Designing a nanobody against 2-dehydro-3-deoxy-6-phosphogalactonate aldolase

The target is 2-dehydro-3-deoxy-6-phosphogalactonate aldolase, an enzyme of sugar acid breakdown, and the sequence here may cover only part of it.

Target sequence: MNHPGLQTAMAHCGLIAILRGIKPAEAEAVGNALYDAGFRLIEVPLNSPDPLASIRAMRAALPTDCLIGAGTGLNPDDCARVQDAGGELIVMPHRDAAVIRTAHQLGMES

Starting nanobody: QVQLQESGGGLVQAGGSLRLSCAASGRTLSDYFVGWFRQAPGKEREFVTAIIWSLGSTNYADSVKGRFTISRDNAKNTAYLQMNSLKPEDTAVYYCAGKNILSGGGGLDNWYWGQGTQVTVSS

Predicted structure:
């Protein structure tokens, strides 16, 4: 099931911006810079400092045509936390069936 | 506050290489999202590549992947764009631009821009 904005984001740039190590205090400004540059899909690795706060800050600051997602270090419980923070996408470097199943149950992309 | 100065543009044959420099003054780039944009005649300014200075993360437009490389030199407060395998469609004015990642606000008008340097690739 495709999030309506995913096709638009892929058509714009075709790239996922990965913000490894980003801190919540930086999240809004960096998110705005990426959006200005044309990025429409942004991932915060969950091994970053306070990553849910960063996701929340970017979701609040950025237009809805920009998808905010999480990756790295995911377990199924993280899907609900990411969704609660406003995340829309789960990005996995290797497949985890339990995480994929949970994301789909919550209506998130994977 | 930050002032950006591009250099290194010029005329080159297709298949050739150029290296652009973006020297910054007034502020260190350590708190900046720094990028290269280009504008061909009659076209909108488009993203080429950028680096988040503090993180080292780089991103490239699909049209330049594998041919262009952005790099940084903290000691010289300078960003570089190495352009290899140049094609006539790379002909444009290239702009260095920076956005302070600790300040809010969106829109390219809130970025600091260099004056631009012309790159012309002849066939």
């Amino acid at each position: 099931m495709n999030h309506p904005g995913l096709q638009t984001a892929m058509a714009h740039c075709g790239l996922i911006a990965i913000l490894r190590g980003i801190k919540p205090a930086e999240a809004e400004a960096v998110g705005n810079a990426l959006y200005d540059a044309g990025f429409r899909l942004i991932e915060v690795p969950l091994n970053s400092p306070d990553p849910l706060a960063s996701i929340r800050a970017m979701r609040a600051a950025l237009p809805t045509d920009c998808l905010i997602g999480a990756g790295t270090g995911l377990n199924p419980d993280d899907c609900a936390r990411v969704q609660d923070a406003g995340g829309e996408l789960i990005v996995m470097p290797h497949r985890d069936a339990a995480v994929i199943r949970t994301a789909h149950q919550l209506g998130m992309e994977s | 506050q930050v002032q950006l100065q591009e250099s290194g543009g010029g005329l080159v044959q297709a298949g050739g290489s150029l290296r652009l420099s973006c020297a910054a003054s007034g502020r260190t780039l350590s708190d900046y999202f720094v990028g290269w944009f280009r504008q061909a005649p009659g076209k909108e300014r488009e993203f080429v590549t950028a680096i988040i200075w503090s993180l080292g993360s780089t991103n490239y437009a699909d049209s330049v992947k594998g041919r262009f490389t952005i790099s940084r030199d903290n000691a010289k407060n300078t960003a570089y764009l190495q352009m290899n395998s140049l094609k006539p469609e790379d002909t444009a004015v290239y702009y260095c631009a920076g956005k302070n990642i600790l300040s809010g606000g969106g829109g390219l008008d809130n970025w600091y821009w260099g004056q631009g340097t012309q790159v012309t690739v002849s066939s």

The site comprises a helical stretch of the target from A25 to A37 and loop residues around it, including A17 to I22, F39 and P63. Numbering is sequential along each chain, with no antibody scheme. All structures here are computer models, and every effect on binding is predicted from them rather than measured.

Each candidate adds mutations to the incumbent, the best design so far, and is compared with it. Mutations are always in the nanobody.

1. Problem: What does S54T+L108W do to the starting design? Solution: Predicted binding is essentially unchanged, so the incumbent stays. In CDR2, T54 hydrogen-bonds to target E26, which serine only grazed. In CDR3, W108 keeps leucine's contact with target D36 and also reaches target L6. Nanobody K99 forms a salt bridge with D36, yet these additions bring no net benefit.

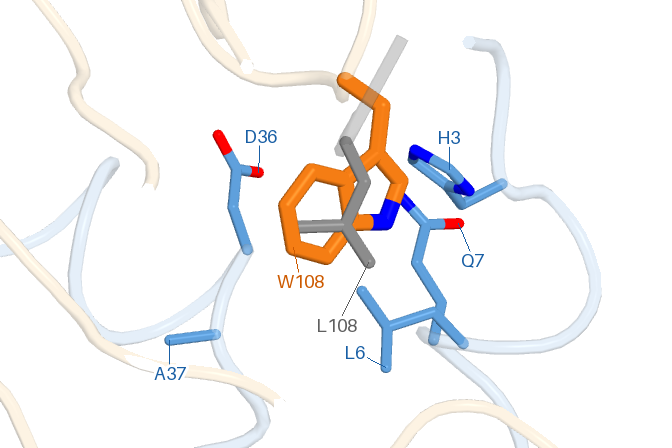
L108W near target L6 and D36, with the old binder laid onto the new pose, the old side chain gray, the new one orange and target residues blue. In every panel, a dashed line is a polar contact in that particular model; the text counts only contacts that most of the models share.

2. Problem: How does I101L+S103W in CDR3 fare? Solution: It gives a large predicted loss. I101 rested on target V30, while S103 skimmed target A29. The candidate has no reliable pose, so a poor fit for the bulky tryptophan or the differently branched leucine is only a guess.

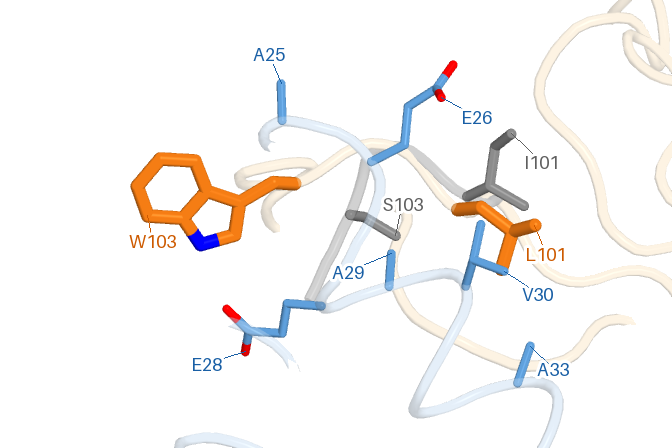
I101L+S103W near target A29 and V30, laid onto the incumbent's pose.

3. Problem: What follows from N59Y+S103A? Solution: The pair is predicted to strengthen binding greatly and becomes the incumbent. In CDR2, N59 lay against target F39 alone. Y59 covers target A17, L34 and F39 and hydrogen-bonds to the backbone of I18. A103, like serine, only brushes target A29. The ring filling a hydrophobic patch is the likelier cause, though neither mutation is tested alone.

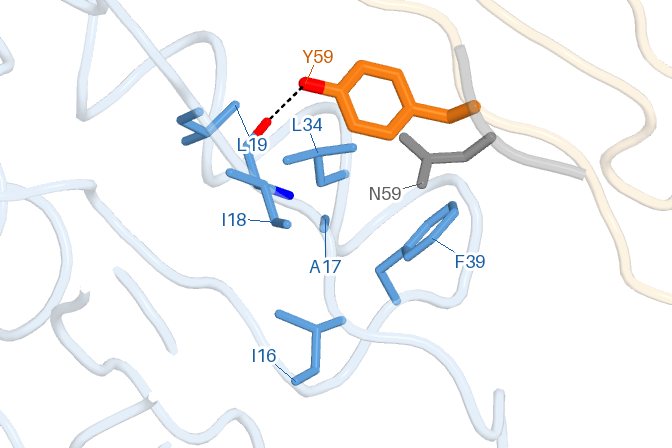
N59Y among target A17, I18, L34 and F39.

4. Problem: What is the effect of Y59R+L108A? Solution: Predicted binding falls sharply, and no dependable pose emerges. Arginine would put a charge where tyrosine covers the target's hydrophobic patch, while alanine shortens the side chain that lay on target D36. Either could be responsible.

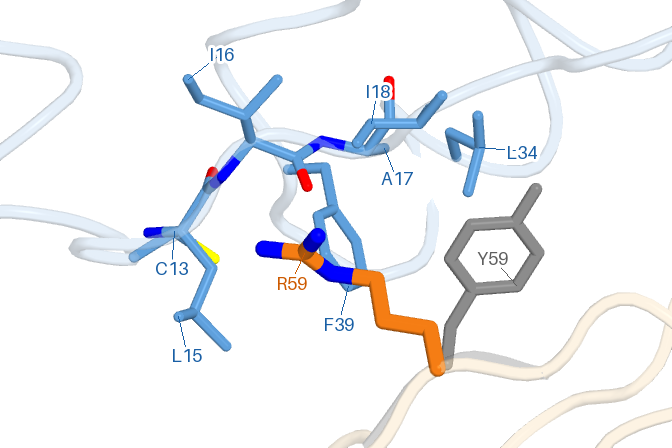
Y59R near target A17, L34 and F39, laid onto the incumbent's pose.

5. Problem: How does Y59E+G105P compare? Solution: This is a predicted loss. E59 still meets target A17 and F39 but gives up L34 and the I18 hydrogen bond, suggesting that a carboxylate suits this patch poorly. In CDR3, P105 presses on target N32, which glycine grazed, while nanobody L55 leaves target G21 and I22.

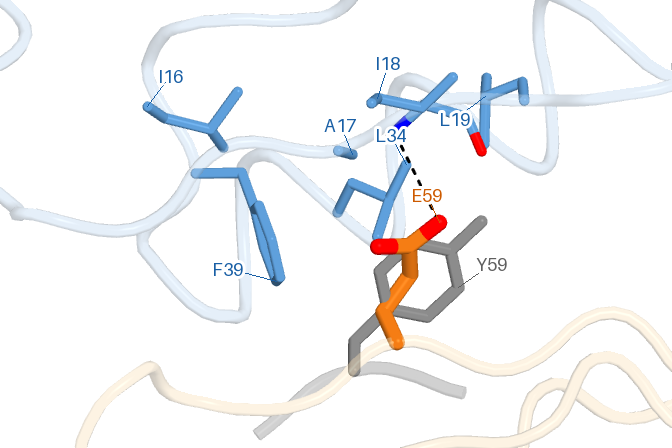
Y59E beside target A17, L34 and F39.

6. Problem: What happens with I52Y+G106P? Solution: The mutations are predicted to weaken binding. In CDR2, I52 made slight contact with target V30, whereas Y52 lies against it and hydrogen-bonds to target E26. In CDR3, P106 settles on target N32, which glycine brushed. However, nanobody Y59 loses its hydrogen bond and I101 leaves E26, so the new contacts may displace more useful ones.

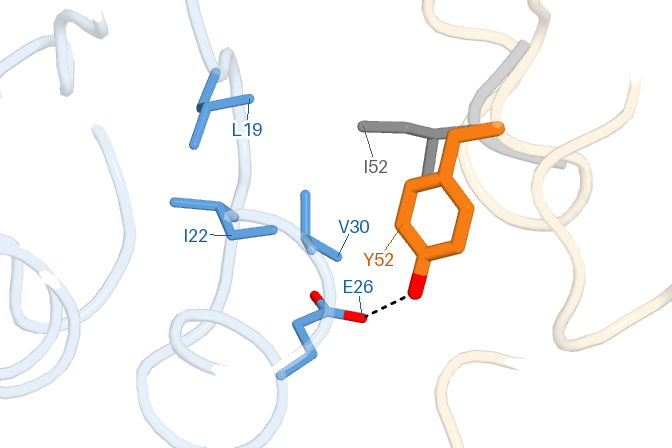
I52Y near target E26 and V30.

7. Problem: What comes of L55F+I101F? Solution: A large loss is predicted. In CDR2, L55 lay on target G21 and I22, but F55 meets E26 instead. Position 101 keeps target V30 and trades E26 for A29, and nanobody Y59 loses its hydrogen bond. The rings may be too bulky to sit where the aliphatic side chains did.

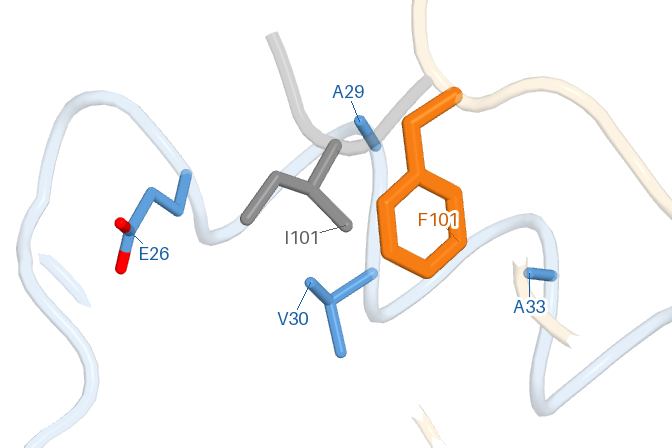
I101F near target E26, A29 and V30.

8. Problem: Where does G106Y+G107R lead? Solution: It is predicted to weaken binding greatly. Y106 only grazes target N32, much as glycine did. G107 made a backbone hydrogen bond to target D36, whereas R107 holds no lasting contact despite its complementary charge. Nanobody L108 also leaves D36, suggesting that this turn of CDR3 may need glycine's flexibility at 107.

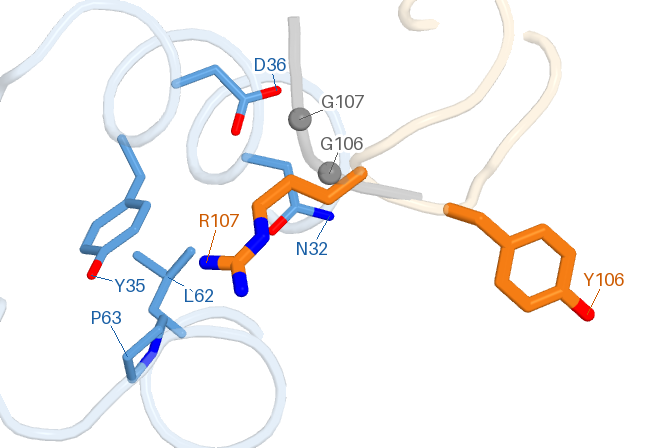
G106Y+G107R near target N32, Y35 and D36, with the old binder laid onto the new pose.

9. Problem: What does N100H+G106L in CDR3 change? Solution: It brings a predicted gain and becomes the incumbent. H100, like asparagine, scarcely reaches target A29. Where glycine brushed the helix, L106 nestles against target N32, Y35 and P63. Nanobody L102 gains target A25, although nanobody F37 leaves target A37. Leucine's added hydrophobic contact plausibly explains the gain, but its share is not isolated.

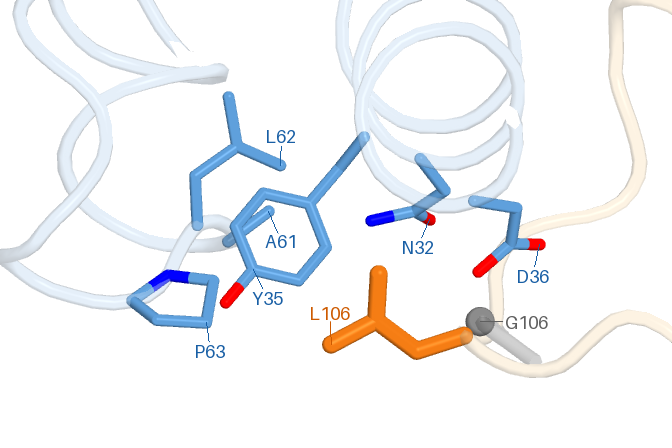
G106L beside target N32, Y35 and P63.

10. Problem: How does G104D+L108K in CDR3 perform? Solution: The result is a large predicted loss. G104 skimmed target E28, A29 and N32, and L108 rested on target D36. Neither replacement keeps a stable contact, and nanobody F33, I101 and L102 each lose one. Aspartate may be repelled by E28, while lysine finds no salt bridge with D36.

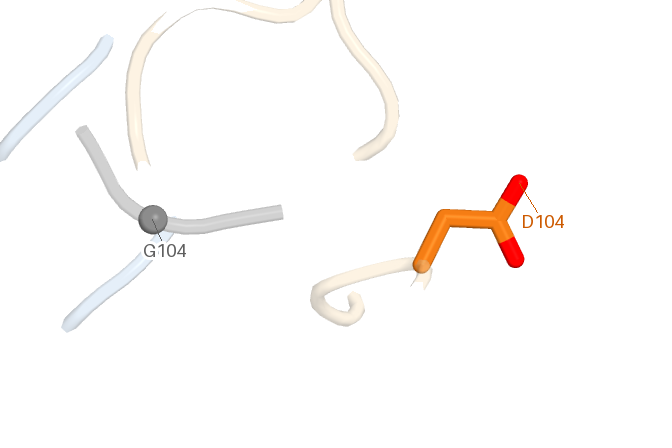
G104D, with the old binder laid onto the new pose and no target residue near enough to draw.

11. Problem: What results from I101R+L106H? Solution: Binding is predicted to weaken. R101 forms a salt bridge with target E26 but gives up isoleucine's contact with V30. H106 only grazes target N32 and D36, losing Y35 and P63, and nanobody G105 loses its backbone hydrogen bond to N32. The charge pairing apparently cannot repay these losses.

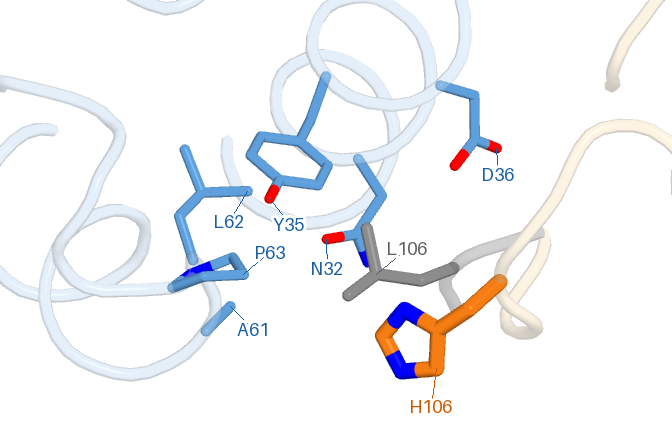
L106H near target N32, Y35 and P63.

12. Problem: What does Y59R+G105N do? Solution: A large predicted loss follows, with no trustworthy pose. Y59 covered the target's hydrophobic patch, and G105 bonded through its backbone to target N32. Arginine at 59 has now given this result with two different partners, which casts suspicion on it without clearing asparagine.

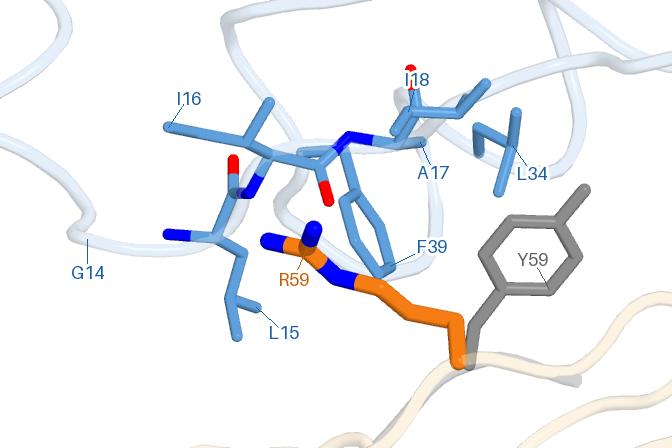
Y59R near target A17, L34 and F39, laid onto the incumbent's pose.

13. Problem: How does L55M+L106V fare? Solution: These mutations are predicted to weaken binding markedly. M55 keeps target I22 but loses G21, and the shorter V106 keeps target N32 and Y35 but misses P63. Nanobody Y59 gains target L19 but loses its hydrogen bond. Both replacements are hydrophobic, so shape and reach probably matter too.

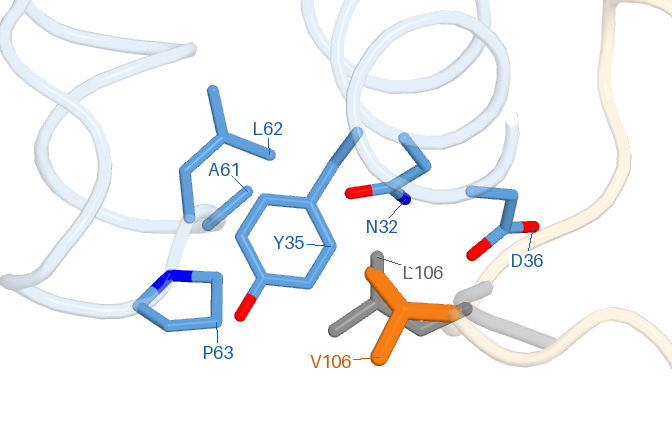
L106V near target N32, Y35 and P63.

14. Problem: What is the effect of L102I+L108S in CDR3? Solution: The predicted loss is large, and the pose is unresolved. L102 lay on target A25 and E26, and L108 on target D36. Isoleucine moves a branch nearer the backbone and serine removes hydrophobic bulk, but no new contacts are available to show which matters.

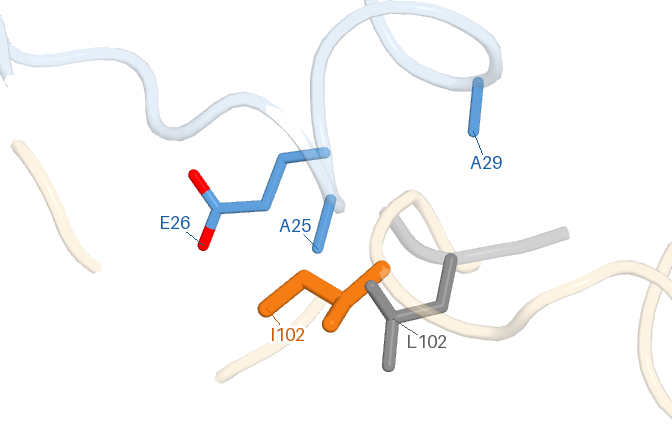
L102I near target A25 and E26, laid onto the incumbent's pose.

15. Problem: What happens with A103R+L106M? Solution: Predicted binding drops steeply, again without a reliable pose. A103 sat lightly by target A29, where arginine may be too large. Methionine may also fit target N32, Y35 and P63 less well than leucine. Both explanations remain conjecture.

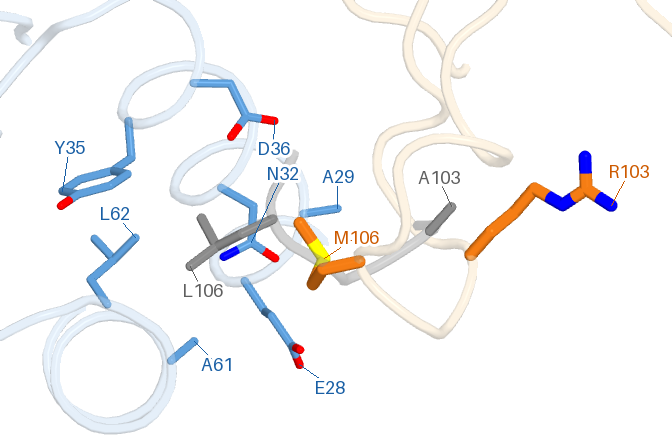
A103R+L106M near target A29, N32 and Y35, laid onto the incumbent's pose.

16. Problem: How does I52D+K99R compare? Solution: It is a large predicted loss with no credible pose. In the incumbent, I52 rests on target V30 and CDR3's K99 on target A33. Aspartate would place a charge against a hydrophobic surface, and arginine's broader tip might crowd the helix.

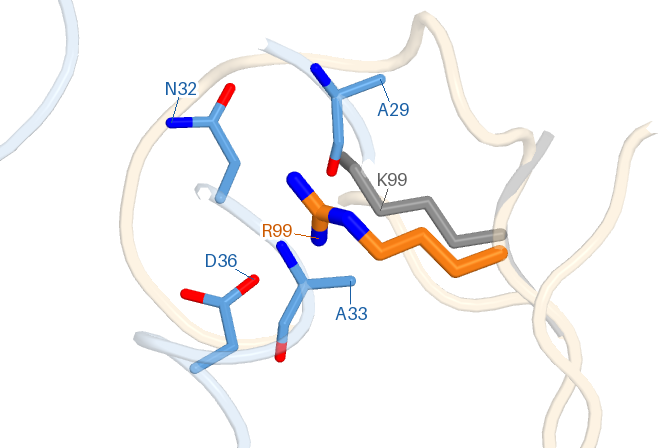
K99R near target A33 and D36, laid onto the incumbent's pose.

17. Problem: What comes of I52L+G104D? Solution: The pair is predicted to weaken binding substantially. L52 keeps isoleucine's contact with target V30, but D104 sits close to target E28, which glycine merely skimmed. Nanobody F33 leaves V30 and L55 leaves target I22. Repulsion between the acids is a plausible cause, consistent with candidate 10.

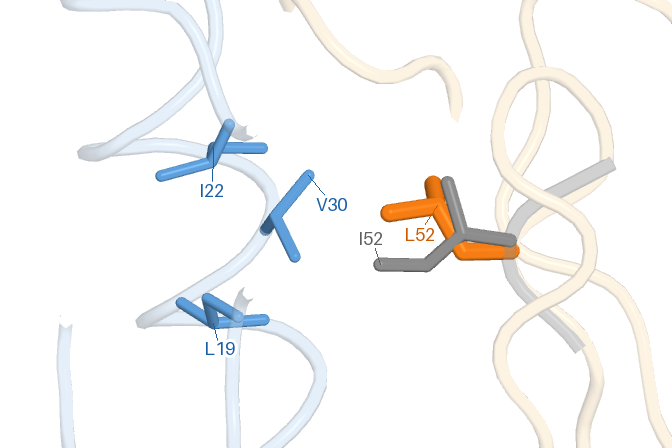
I52L near target L19, I22 and V30.

18. Problem: What does F33L+Y59M change? Solution: Predicted binding holds about level, and the incumbent stays. In CDR1, L33 keeps target L34 but loses phenylalanine's contacts with target V30 and A33. M59 covers target A17, L34 and F39 as tyrosine did, without the hydrogen bond. Hydrophobic coverage therefore seems more important here than that bond.

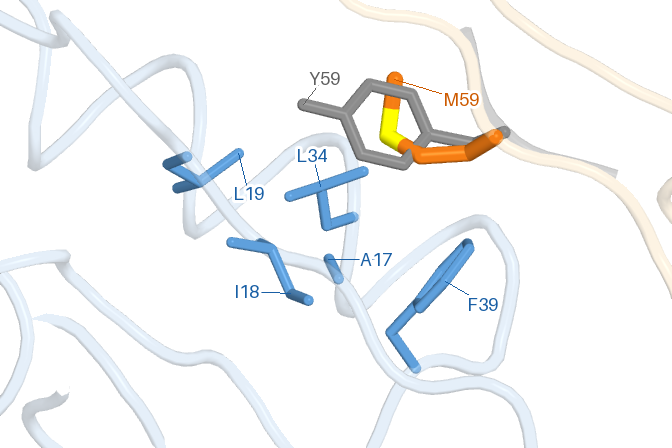
Y59M among target A17, L34 and F39.

The best design overall is candidate 9, carrying N59Y+N100H+S103A+G106L. It represents a large predicted gain over the start, with moderate confidence in the modelled interface.

Final nanobody: QVQLQESGGGLVQAGGSLRLSCAASGRTLSDYFVGWFRQAPGKEREFVTAIIWSLGSTYYADSVKGRFTISRDNAKNTAYLQMNSLKPEDTAVYYCAGKHILAGGLGLDNWYWGQGTQVTVSS

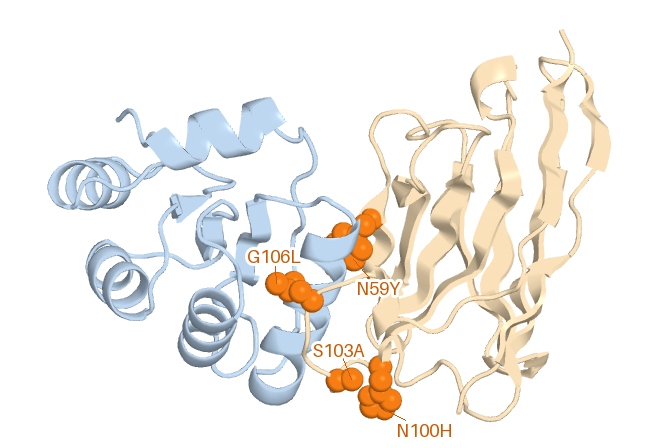
The whole final complex, with the target pale blue, the nanobody pale orange and the side chains that differ from the start as orange spheres.

What does this target want from a binder? Because the mutations come in pairs, preferences at single positions are inferences. The predictions favor a large, uncharged side chain at nanobody position 59, tyrosine or methionine, over target A17, L34 and F39, and leucine at 106 against target N32, Y35 and P63.

They also favor keeping the nanobody's hydrophobic contacts: F47 on target A37 and F39, I52 and I101 on V30, L55 on G21 and I22, and L102 on A25 and E26. Nanobody F33 covers target V30, A33 and L34, though leucine appears tolerable there. Nanobody K99 rests on target A33, and W111 and a bulky hydrophobic residue at 108 lie against target D36, with W111 also hydrogen-bonding to it. A small residue at 103 and glycines at 104, 105 and 107 appear to keep CDR3 close to the helix, the last two through backbone hydrogen bonds.

The predictions disfavor charge at 59, an acid at 104 near target E28, and small or charged replacements at 108. Although the target's helix carries several acids, no candidate that introduces a positive charge improves predicted binding.